The target was a homolog of 1,2-dihydroxy-3-keto-5-methylthiopentene dioxygenase from Chromadorea, a class of roundworms. Its site combined a loop rich in histidine and proline with a neighbouring patch of strands and loops.

Target sequence: MQIWHMEPFPCGDRRLPHHIFPPKTITIDQLFQLTGVVYYKVDMNDTTAMKKRLSRVKIERKVNSSDMLTISESIPDFNEKLDDYYEPTIKNLDVVSLVVDGACYYDVEPEEDEWIRIQLERGDLIVIPKGVSHRFTVTPQNYVQIQRFLPKKPDDVQG

The starting design, a helical minibinder of 81 residues: SLNVSLEEAIEIAREALEEVERAIEENDHDLEELLVLIDDIEDVIAEALASGNDSEAVRELKEAYNRLEAAKFEITRRLSQ

Computed backbone of the complex, before any changes:
């Protein structure tokens, strides 16, 4: 995982890194101080450690269901879906995402038009707090598999 | 310091990007040698950007730096497989 300040108003392919110049990487602690985003490393090669880490995250974040998002060039409407994911959004619940395979960017906007780019790969789990502006895209690899953790809604949900 | 002009840095970067991106696409190069080349070219670009102020040249060098960073990430991923 790497984290950096983005170039203001970058030009060209959104899937390029777009570092500010001179390049300015930030630490996990700085990311938390600036944005409230929390990071956990998950050892995907140790099933016991992985399950233990994920159990703690599920309890802390009150998430008890999950789905799998797979993005590759072969999915229907790939470019349209990427455009949709890159629209800045604010959610009323925490975003809890584990990269299972491939790589992606989550960008967070602690100040208007000032973006921090988070490069995630296999075993990287992030929590974006509710109310934090963010967007998503892939790297030039055009491939990522993400397990997304969600709360189960009250009175779930036949109606 | 390399004492390289913005124009010289642009030519060096264009040639390096062509070689690096071609080598990644063809998957037939020594990947560790490509990492060394990328690091060397990024140093050239960074030094030129620190002293330059031509807006078109600066834009092109920033794009080249970012494309080299993307290439380095891909190469590092392949080496760890």
């Amino acid at each position: 995982m790497q984290i950096w300040h983005m170039e203001p108003f970058p030009c060209g392919d959104r899937r390029l890194p777009h570092h500010i110049f001179p390049p300015k990487t930030i630490t996990i602690d700085q990311l938390f101080q600036l944005t409230g985003v929390v990071y956990y490393k998950v050892d995907m090669n140790d099933t016991t450690a992985m399950k233990k880490r994920l159990s703690r995250v599920k309890i802390e974040r009150k998430v008890n269901s999950s789905d799998m998002l797979t993005i590759s060039e072969s999915i229907p409407d790939f470019n349209e879906k990427l455009d949709d994911y890159y629209e800045p959004t604010i959610k009323n619940l925490d975003v809890v995402s584990l990269v299972v395979d491939g790589a992606c960017y989550y960008d967070v906007e602690p100040e208007e038009d000032e973006w921090i780019r988070i490069q995630l790969e296999r075993g990287d789990l992030i929590v974006i707090p509710k109310g934090v502006s963010h967007r998503f895209t892939v790297t030039p690899q055009n491939y990522v598999q993400i397990q997304r953790f969600l709360p189960k809604k009250p009175d779930d949900v036949q109606g | 310091s390399l004492n390289v002009s913005l124009e010289e840095a642009i030519e060096i970067a264009r040639e390096a990007l062509e070689e690096v991106e071609r080598a990644i696409e063809e998957n037939d190069h020594d990947l560790e040698e490509l990492l060394v080349l990328i690091d060397d070219i990024e140093d050239v670009i960074a030094e030129a950007l620190a002293s330059g102020n031509d807006s078109e040249a600066v834009r092109e060098l920033k794009e080249a730096y970012n494309r080299l960073e993307a290439a380095k990430f891909e190469i590092t991923r392949r080496l760890s497989q």

A script chose edits to the binder, and each round tested them against the best design so far, the incumbent. Every structure and outcome here was predicted, and none was measured.

On the target, the loop side of the site comprised E7, L16, P17, H18, H19, F21 and P23. The rest was formed by Q2, A103, Q119, L120 and E121 in strands, and by G102, T139, P140 and Q141 in loops.

The starting binder relied mostly on its third helix. Its K62 formed a salt bridge with target E7 and leaned on target F21, as did L49 from the binder's second helix. Binder Y65 lay against target H19, F21 and P23, while binder N66 hydrogen-bonded to the backbone of target H18 and H19. Binder R67 and E69 touched target L16 and H19, respectively. Further along, binder F73 rested on target A103, Q119 and T139.

Round 1 tried L6P, which underperformed the starting design in silico and was dropped. Neither side chain at this first-helix position kept contact with the target. Proline can disturb a helix, but the contacts offered no explanation.

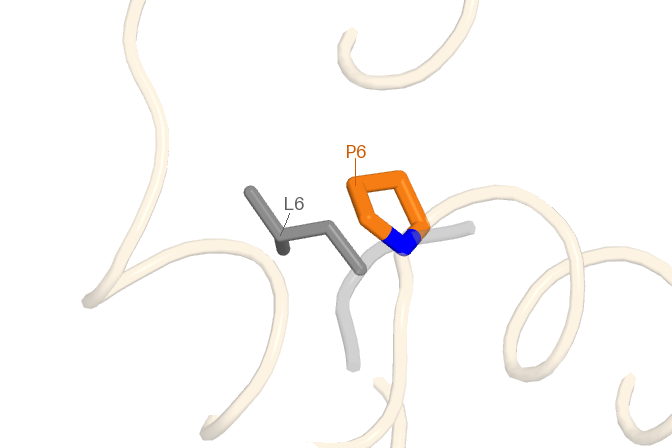
The binder's L6P edit, with the old side chain gray and the new one orange; target residues, blue in these close-ups, are too distant to appear here. Here and below, any dashes link polar atoms that lie close in one sampled model; the text counts only contacts that most of the models share.

In round 2, K62R/F73E made the modelled interface deteriorate sharply, and the incumbent stayed. The variant could not be placed reliably on the target. Arginine could in principle have kept lysine's salt bridge to target E7, whereas glutamate put a charge where an aromatic ring had covered target A103. That made F73E the likelier culprit, though the edits were not separated.

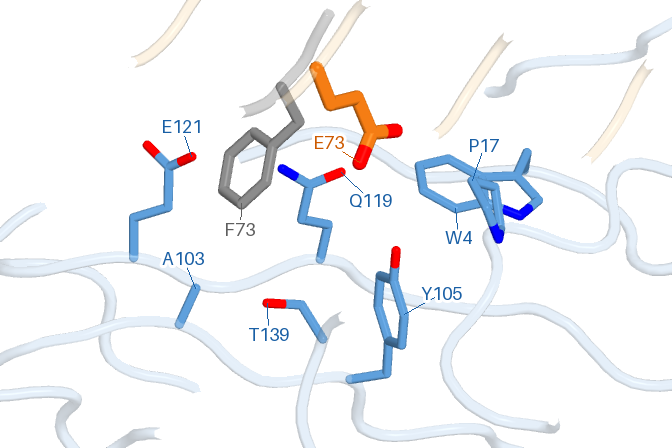
F73E on the binder, with target residues including A103, Q119, E121 and T139.

Round 3 tested E42K, and the modelled interface was essentially unchanged. The edit reversed a charge on the second helix, where neither glutamate nor lysine engaged the target consistently. The starting design remained the incumbent.

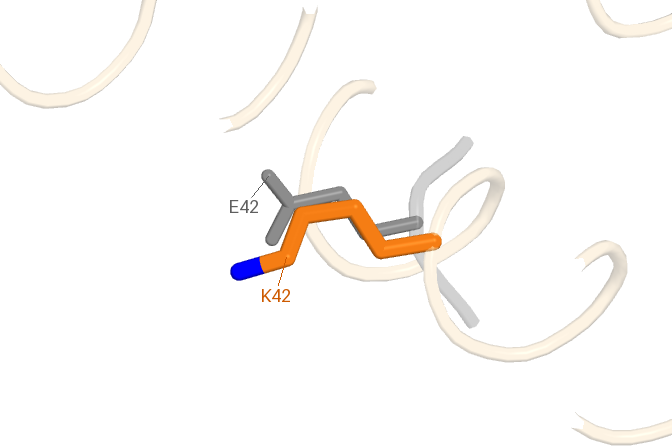
E42K on the binder, with no target residue near enough to draw.

With R77P, round 4 underperformed badly in silico, and the edit was discarded. The arginine had only grazed target Q141, yet the variant had no dependable binding pose. Proline lacks the backbone NH that a helix uses for hydrogen bonding, so it probably distorted the third helix one turn beyond binder F73.

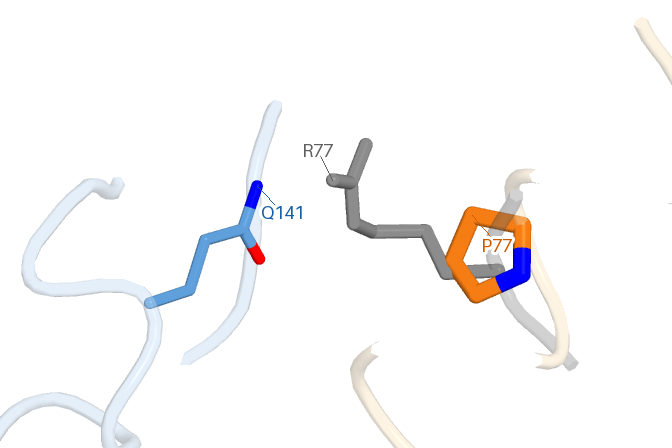
R77P beside target Q141, with the variant overlaid on the earlier design's pose.

Round 5 made the edit F73V, which fell far behind the incumbent in silico and was rejected. Phenylalanine had spanned target A103, Q119 and T139, and with valine no convincing complex emerged. Being hydrophobic was apparently not enough: valine has a much shorter reach, and its branching near the backbone suits helices poorly.

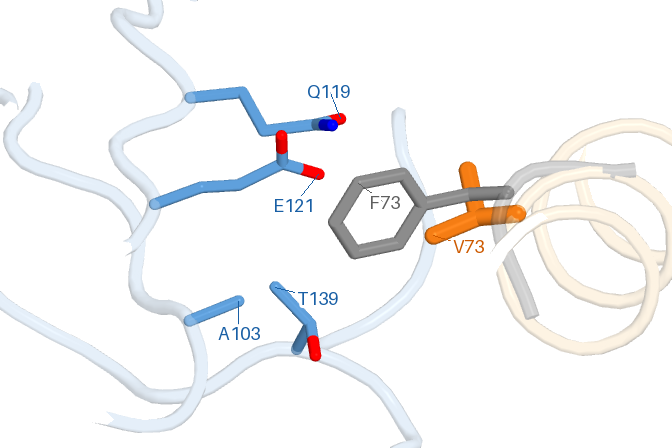
F73V on the binder, with target A103, Q119, E121 and T139.

Round 6 combined L34A/E42K, and the modelled interface improved, so both edits were carried forward. Neither second-helix position held a lasting target contact before or after. The gains appeared on the third helix, where binder A70 now met target P140, binder E74 met target Q141, and binder R77 met target G102. Since E42K alone had been neutral, L34A presumably mattered, by itself or in combination. The smaller side chain may have let the helices settle differently.

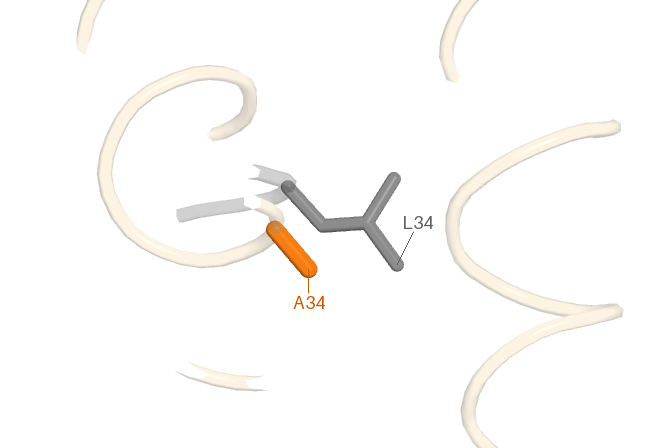
L34A on the binder, with no target residue within drawing range.

In round 7, L6P was applied to the new incumbent and outperformed it in silico, so the proline was kept. Binder position 6 still made no stable contact with the target, and the contacts did not explain the reversal from round 1. An edit's computed effect in one design need not carry over to another.

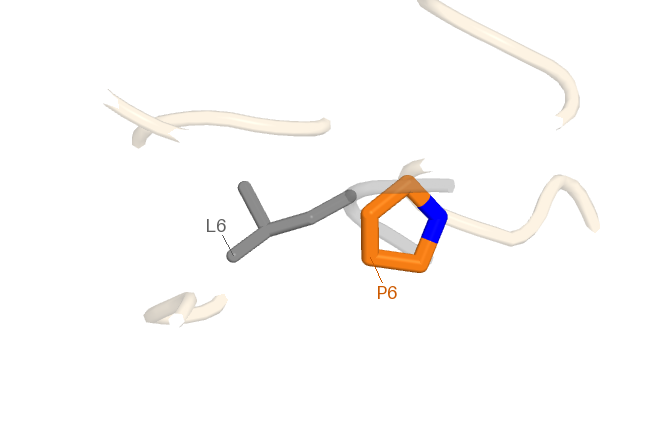
L6P in the binder's first helix, with no target residue close enough to show.

Round 8 paired L49Q/E74D, and the modelled interface deteriorated severely. Neither edit was retained. Binder L49 had rested against target F21 and binder E74 against target Q141, but the variant's placement was uncertain. Glutamine made a hydrophobic contact residue polar, while aspartate is shorter than glutamate and less comfortable in a helix. Either change could have been responsible.

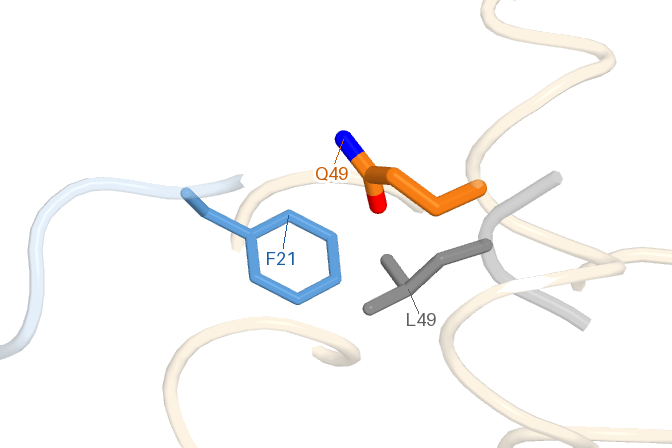
L49Q on the binder, next to target F21.

A70I/F73H, in round 9, underperformed by a wide margin in silico and was set aside. In the incumbent, binder A70 sat against target P17 and P140, and binder F73 covered target A103, Q119, E121 and T139. No trustworthy pose was found for the variant. Isoleucine may have crowded the prolines, and histidine's smaller, more polar ring may have been a poor substitute for phenylalanine, but their effects could not be told apart.

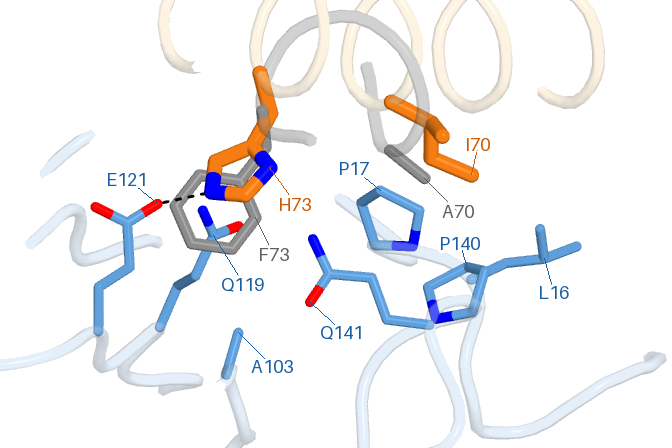
A70I/F73H on the binder, with target residues including P17, A103, Q119, E121 and P140.

Round 10 tried F73Y. The modelled interface deteriorated greatly, and phenylalanine stayed. Tyrosine still lay against target Q119 and E121 and added a hydrogen bond to the latter, but it lost target A103 and T139. Elsewhere, binder K62 and N66 gained packing against target E7 and L16, while binder N66, A70 and E74 lost theirs against target H18, P140 and Q141, respectively. Accommodating the hydroxyl seemingly displaced the ring and nudged the helix, at a cost the new hydrogen bond did not repay.

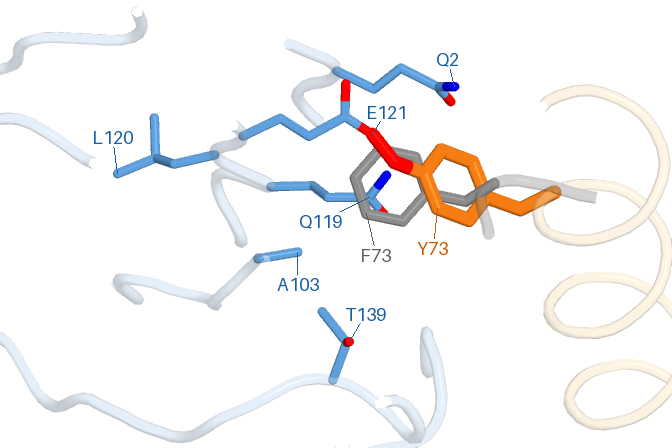
F73Y on the binder, with target Q2, A103, Q119, L120, E121 and T139.

Round 11 brought E69S/A70F, which strongly underperformed in silico and was not adopted. Binder E69 had only brushed target P17 and H19, and binder A70 had been tucked against target P17 and P140. The variant could not be positioned with confidence. A phenyl ring may not have fitted where a methyl group had, although serine's weaker preference for helices could also have contributed.

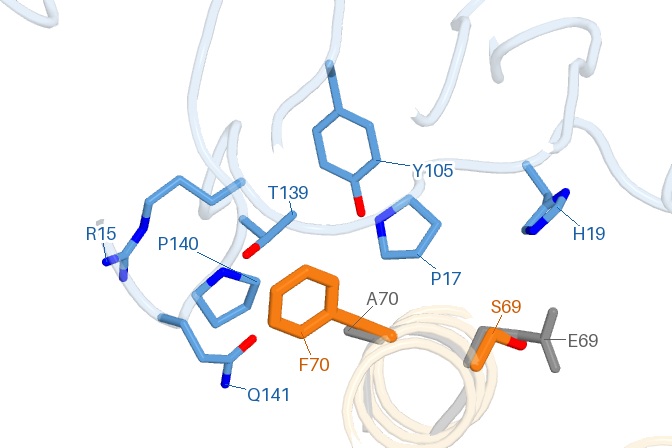
E69S/A70F overlaid on the earlier design's pose, with target residues including P17, H19, T139 and P140.

In round 12, E74R caused a large deterioration in the modelled interface, leaving the incumbent in place. Arginine touched target Q141 just as glutamate had. However, packing was lost between binder N66 and target H18, binder A70 and target P140, and binder F73 and target T139. The longer, oppositely charged side chain perhaps kept its own contact at the expense of the helix's overall fit.

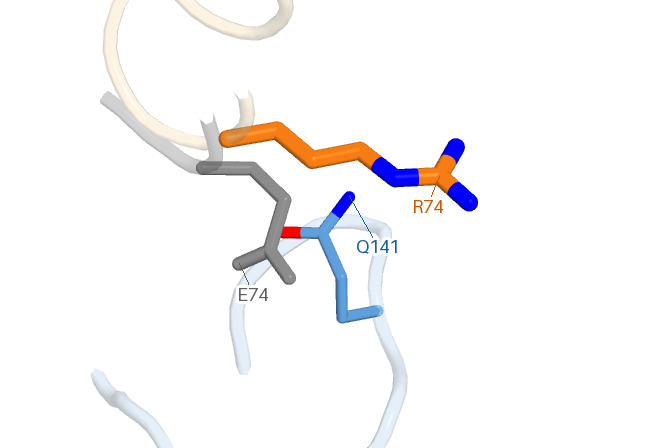
E74R on the binder, alongside target Q141.

Round 13 tested A46I, which outperformed the incumbent in silico and replaced it. Alanine at this second-helix position had made no consistent target contact, whereas isoleucine reached target F21 and P23. Binder Y65 and E69 also regained packing against target H19. The larger hydrophobic side chain probably filled unused space over the target's phenylalanine and proline rings, extending the cluster formed by binder L49 and Y65.

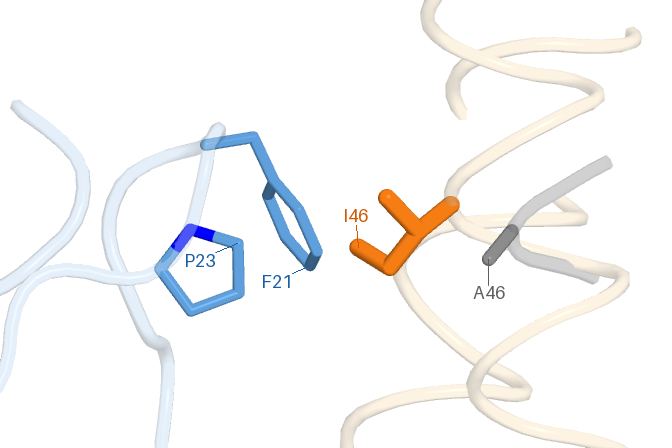
A46I on the binder, with target F21 and P23.

With K62Y/A70V in round 14, the modelled interface deteriorated steeply, and both edits were dropped. The prediction gave no reliable arrangement of the complex. Tyrosine could not reproduce lysine's salt bridge to target E7, and valine added bulk beside target P17 and P140. This larger replacement for binder A70 fared as poorly as the earlier ones, but each came with another edit, so crowding remained an inference.

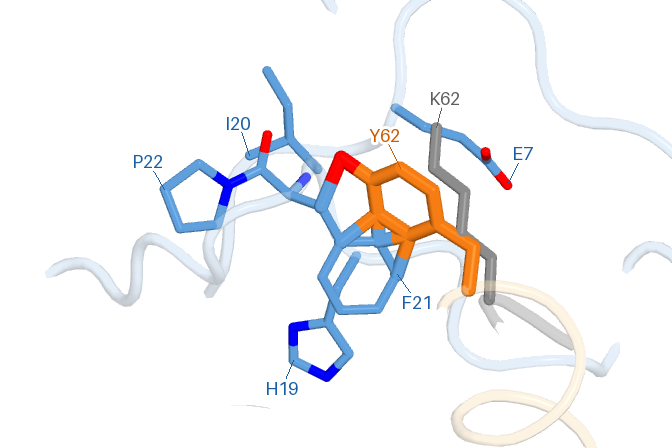
K62Y on the binder, with target E7, H19, I20, F21 and P22.

Round 15 introduced N66L, which underperformed heavily in silico and was rejected. Asparagine had nestled against target P17 and H18 while hydrogen-bonding to the backbone of target H18 and H19. Leucine, similar in size but with a side chain unable to form such bonds, held no persistent contact. The binder shifted: its I46, Y65 and R67 lost target F21, H19 and L16, respectively, and its F73 picked up target D13, R15 and L16. The asparagine's hydrogen bonds had likely helped fix the helix's position along the loop.

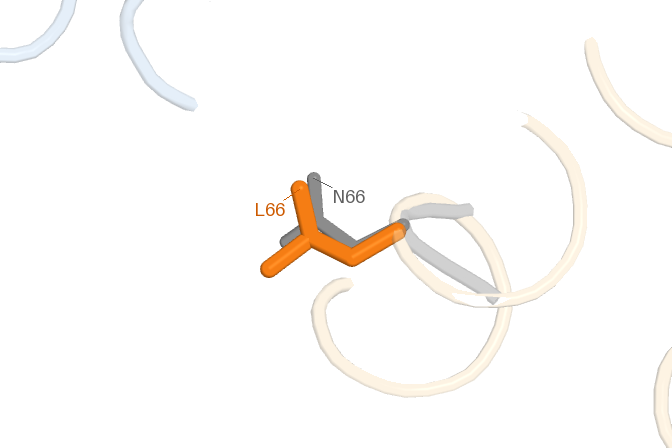
N66L, with the earlier binder overlaid on the variant's pose and no target residue near enough to draw.

In round 16, F73S made the modelled interface deteriorate substantially, and it was not kept. Serine hydrogen-bonded to target Q119 but gave up the ring's broad packing. Binder A70, E74 and R77 also came away from target P140, Q141 and G102. As with tyrosine, a new polar bond appeared to be a poor trade for the fit of phenylalanine.

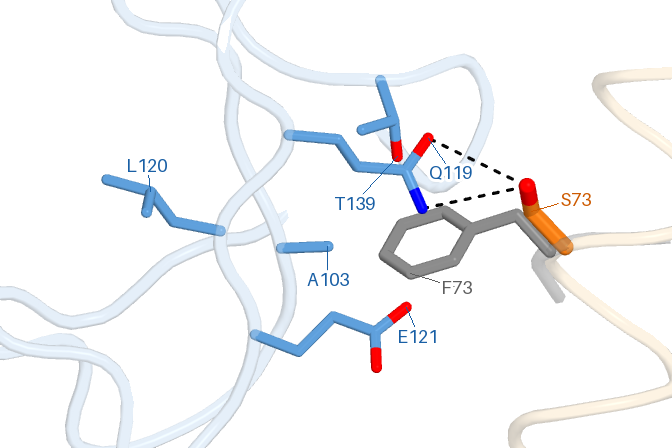
F73S on the binder, with target A103, Q119, L120, E121 and T139.

The best design overall was the incumbent from round 13, carrying L6P/L34A/E42K/A46I. It far outperformed the starting design in silico, and its interface was predicted with confidence.

Final sequence: SLNVSPEEAIEIAREALEEVERAIEENDHDLEEALVLIDDIKDVIIEALASGNDSEAVRELKEAYNRLEAAKFEITRRLSQ

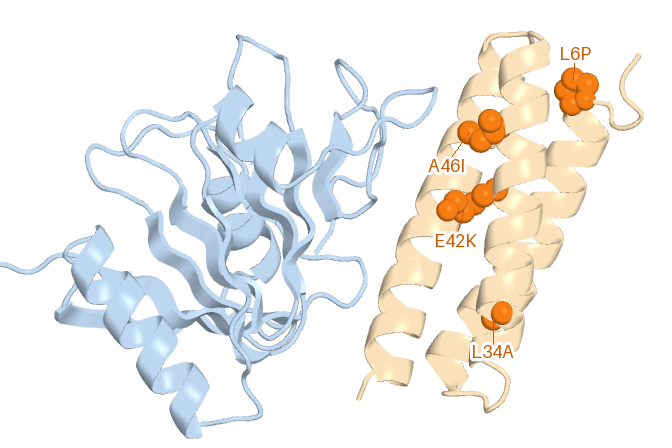
The whole final complex, with the target pale blue, the binder pale orange and the side chains that differ from the start shown as orange spheres.

Against this target, the predictions favored a helix bridging the loop and the strand patch, with asparagine at binder position 66 and phenylalanine at 73. The asparagine bonded to the backbone of target H18 and H19, which leucine could not do. The phenylalanine covered target A103, Q119, E121 and T139, and valine, tyrosine and serine each did far worse there. Around target F21 and P23, the predictions favored hydrophobic cover from binder I46, L49 and Y65, with the clearest evidence for the isoleucine.

They also favored glutamate over arginine at binder position 74, facing target Q141. On the weaker evidence of paired edits, they supported a small alanine at binder position 70, against target P17 and P140, and a lysine at binder position 62 to pair with target E7. The changes to avoid were proline in the contacting helix, as at binder position 77, and any trade of the phenylalanine's packing for a hydrogen bond. Edits away from the interface sometimes helped in silico, but offered no simple rule.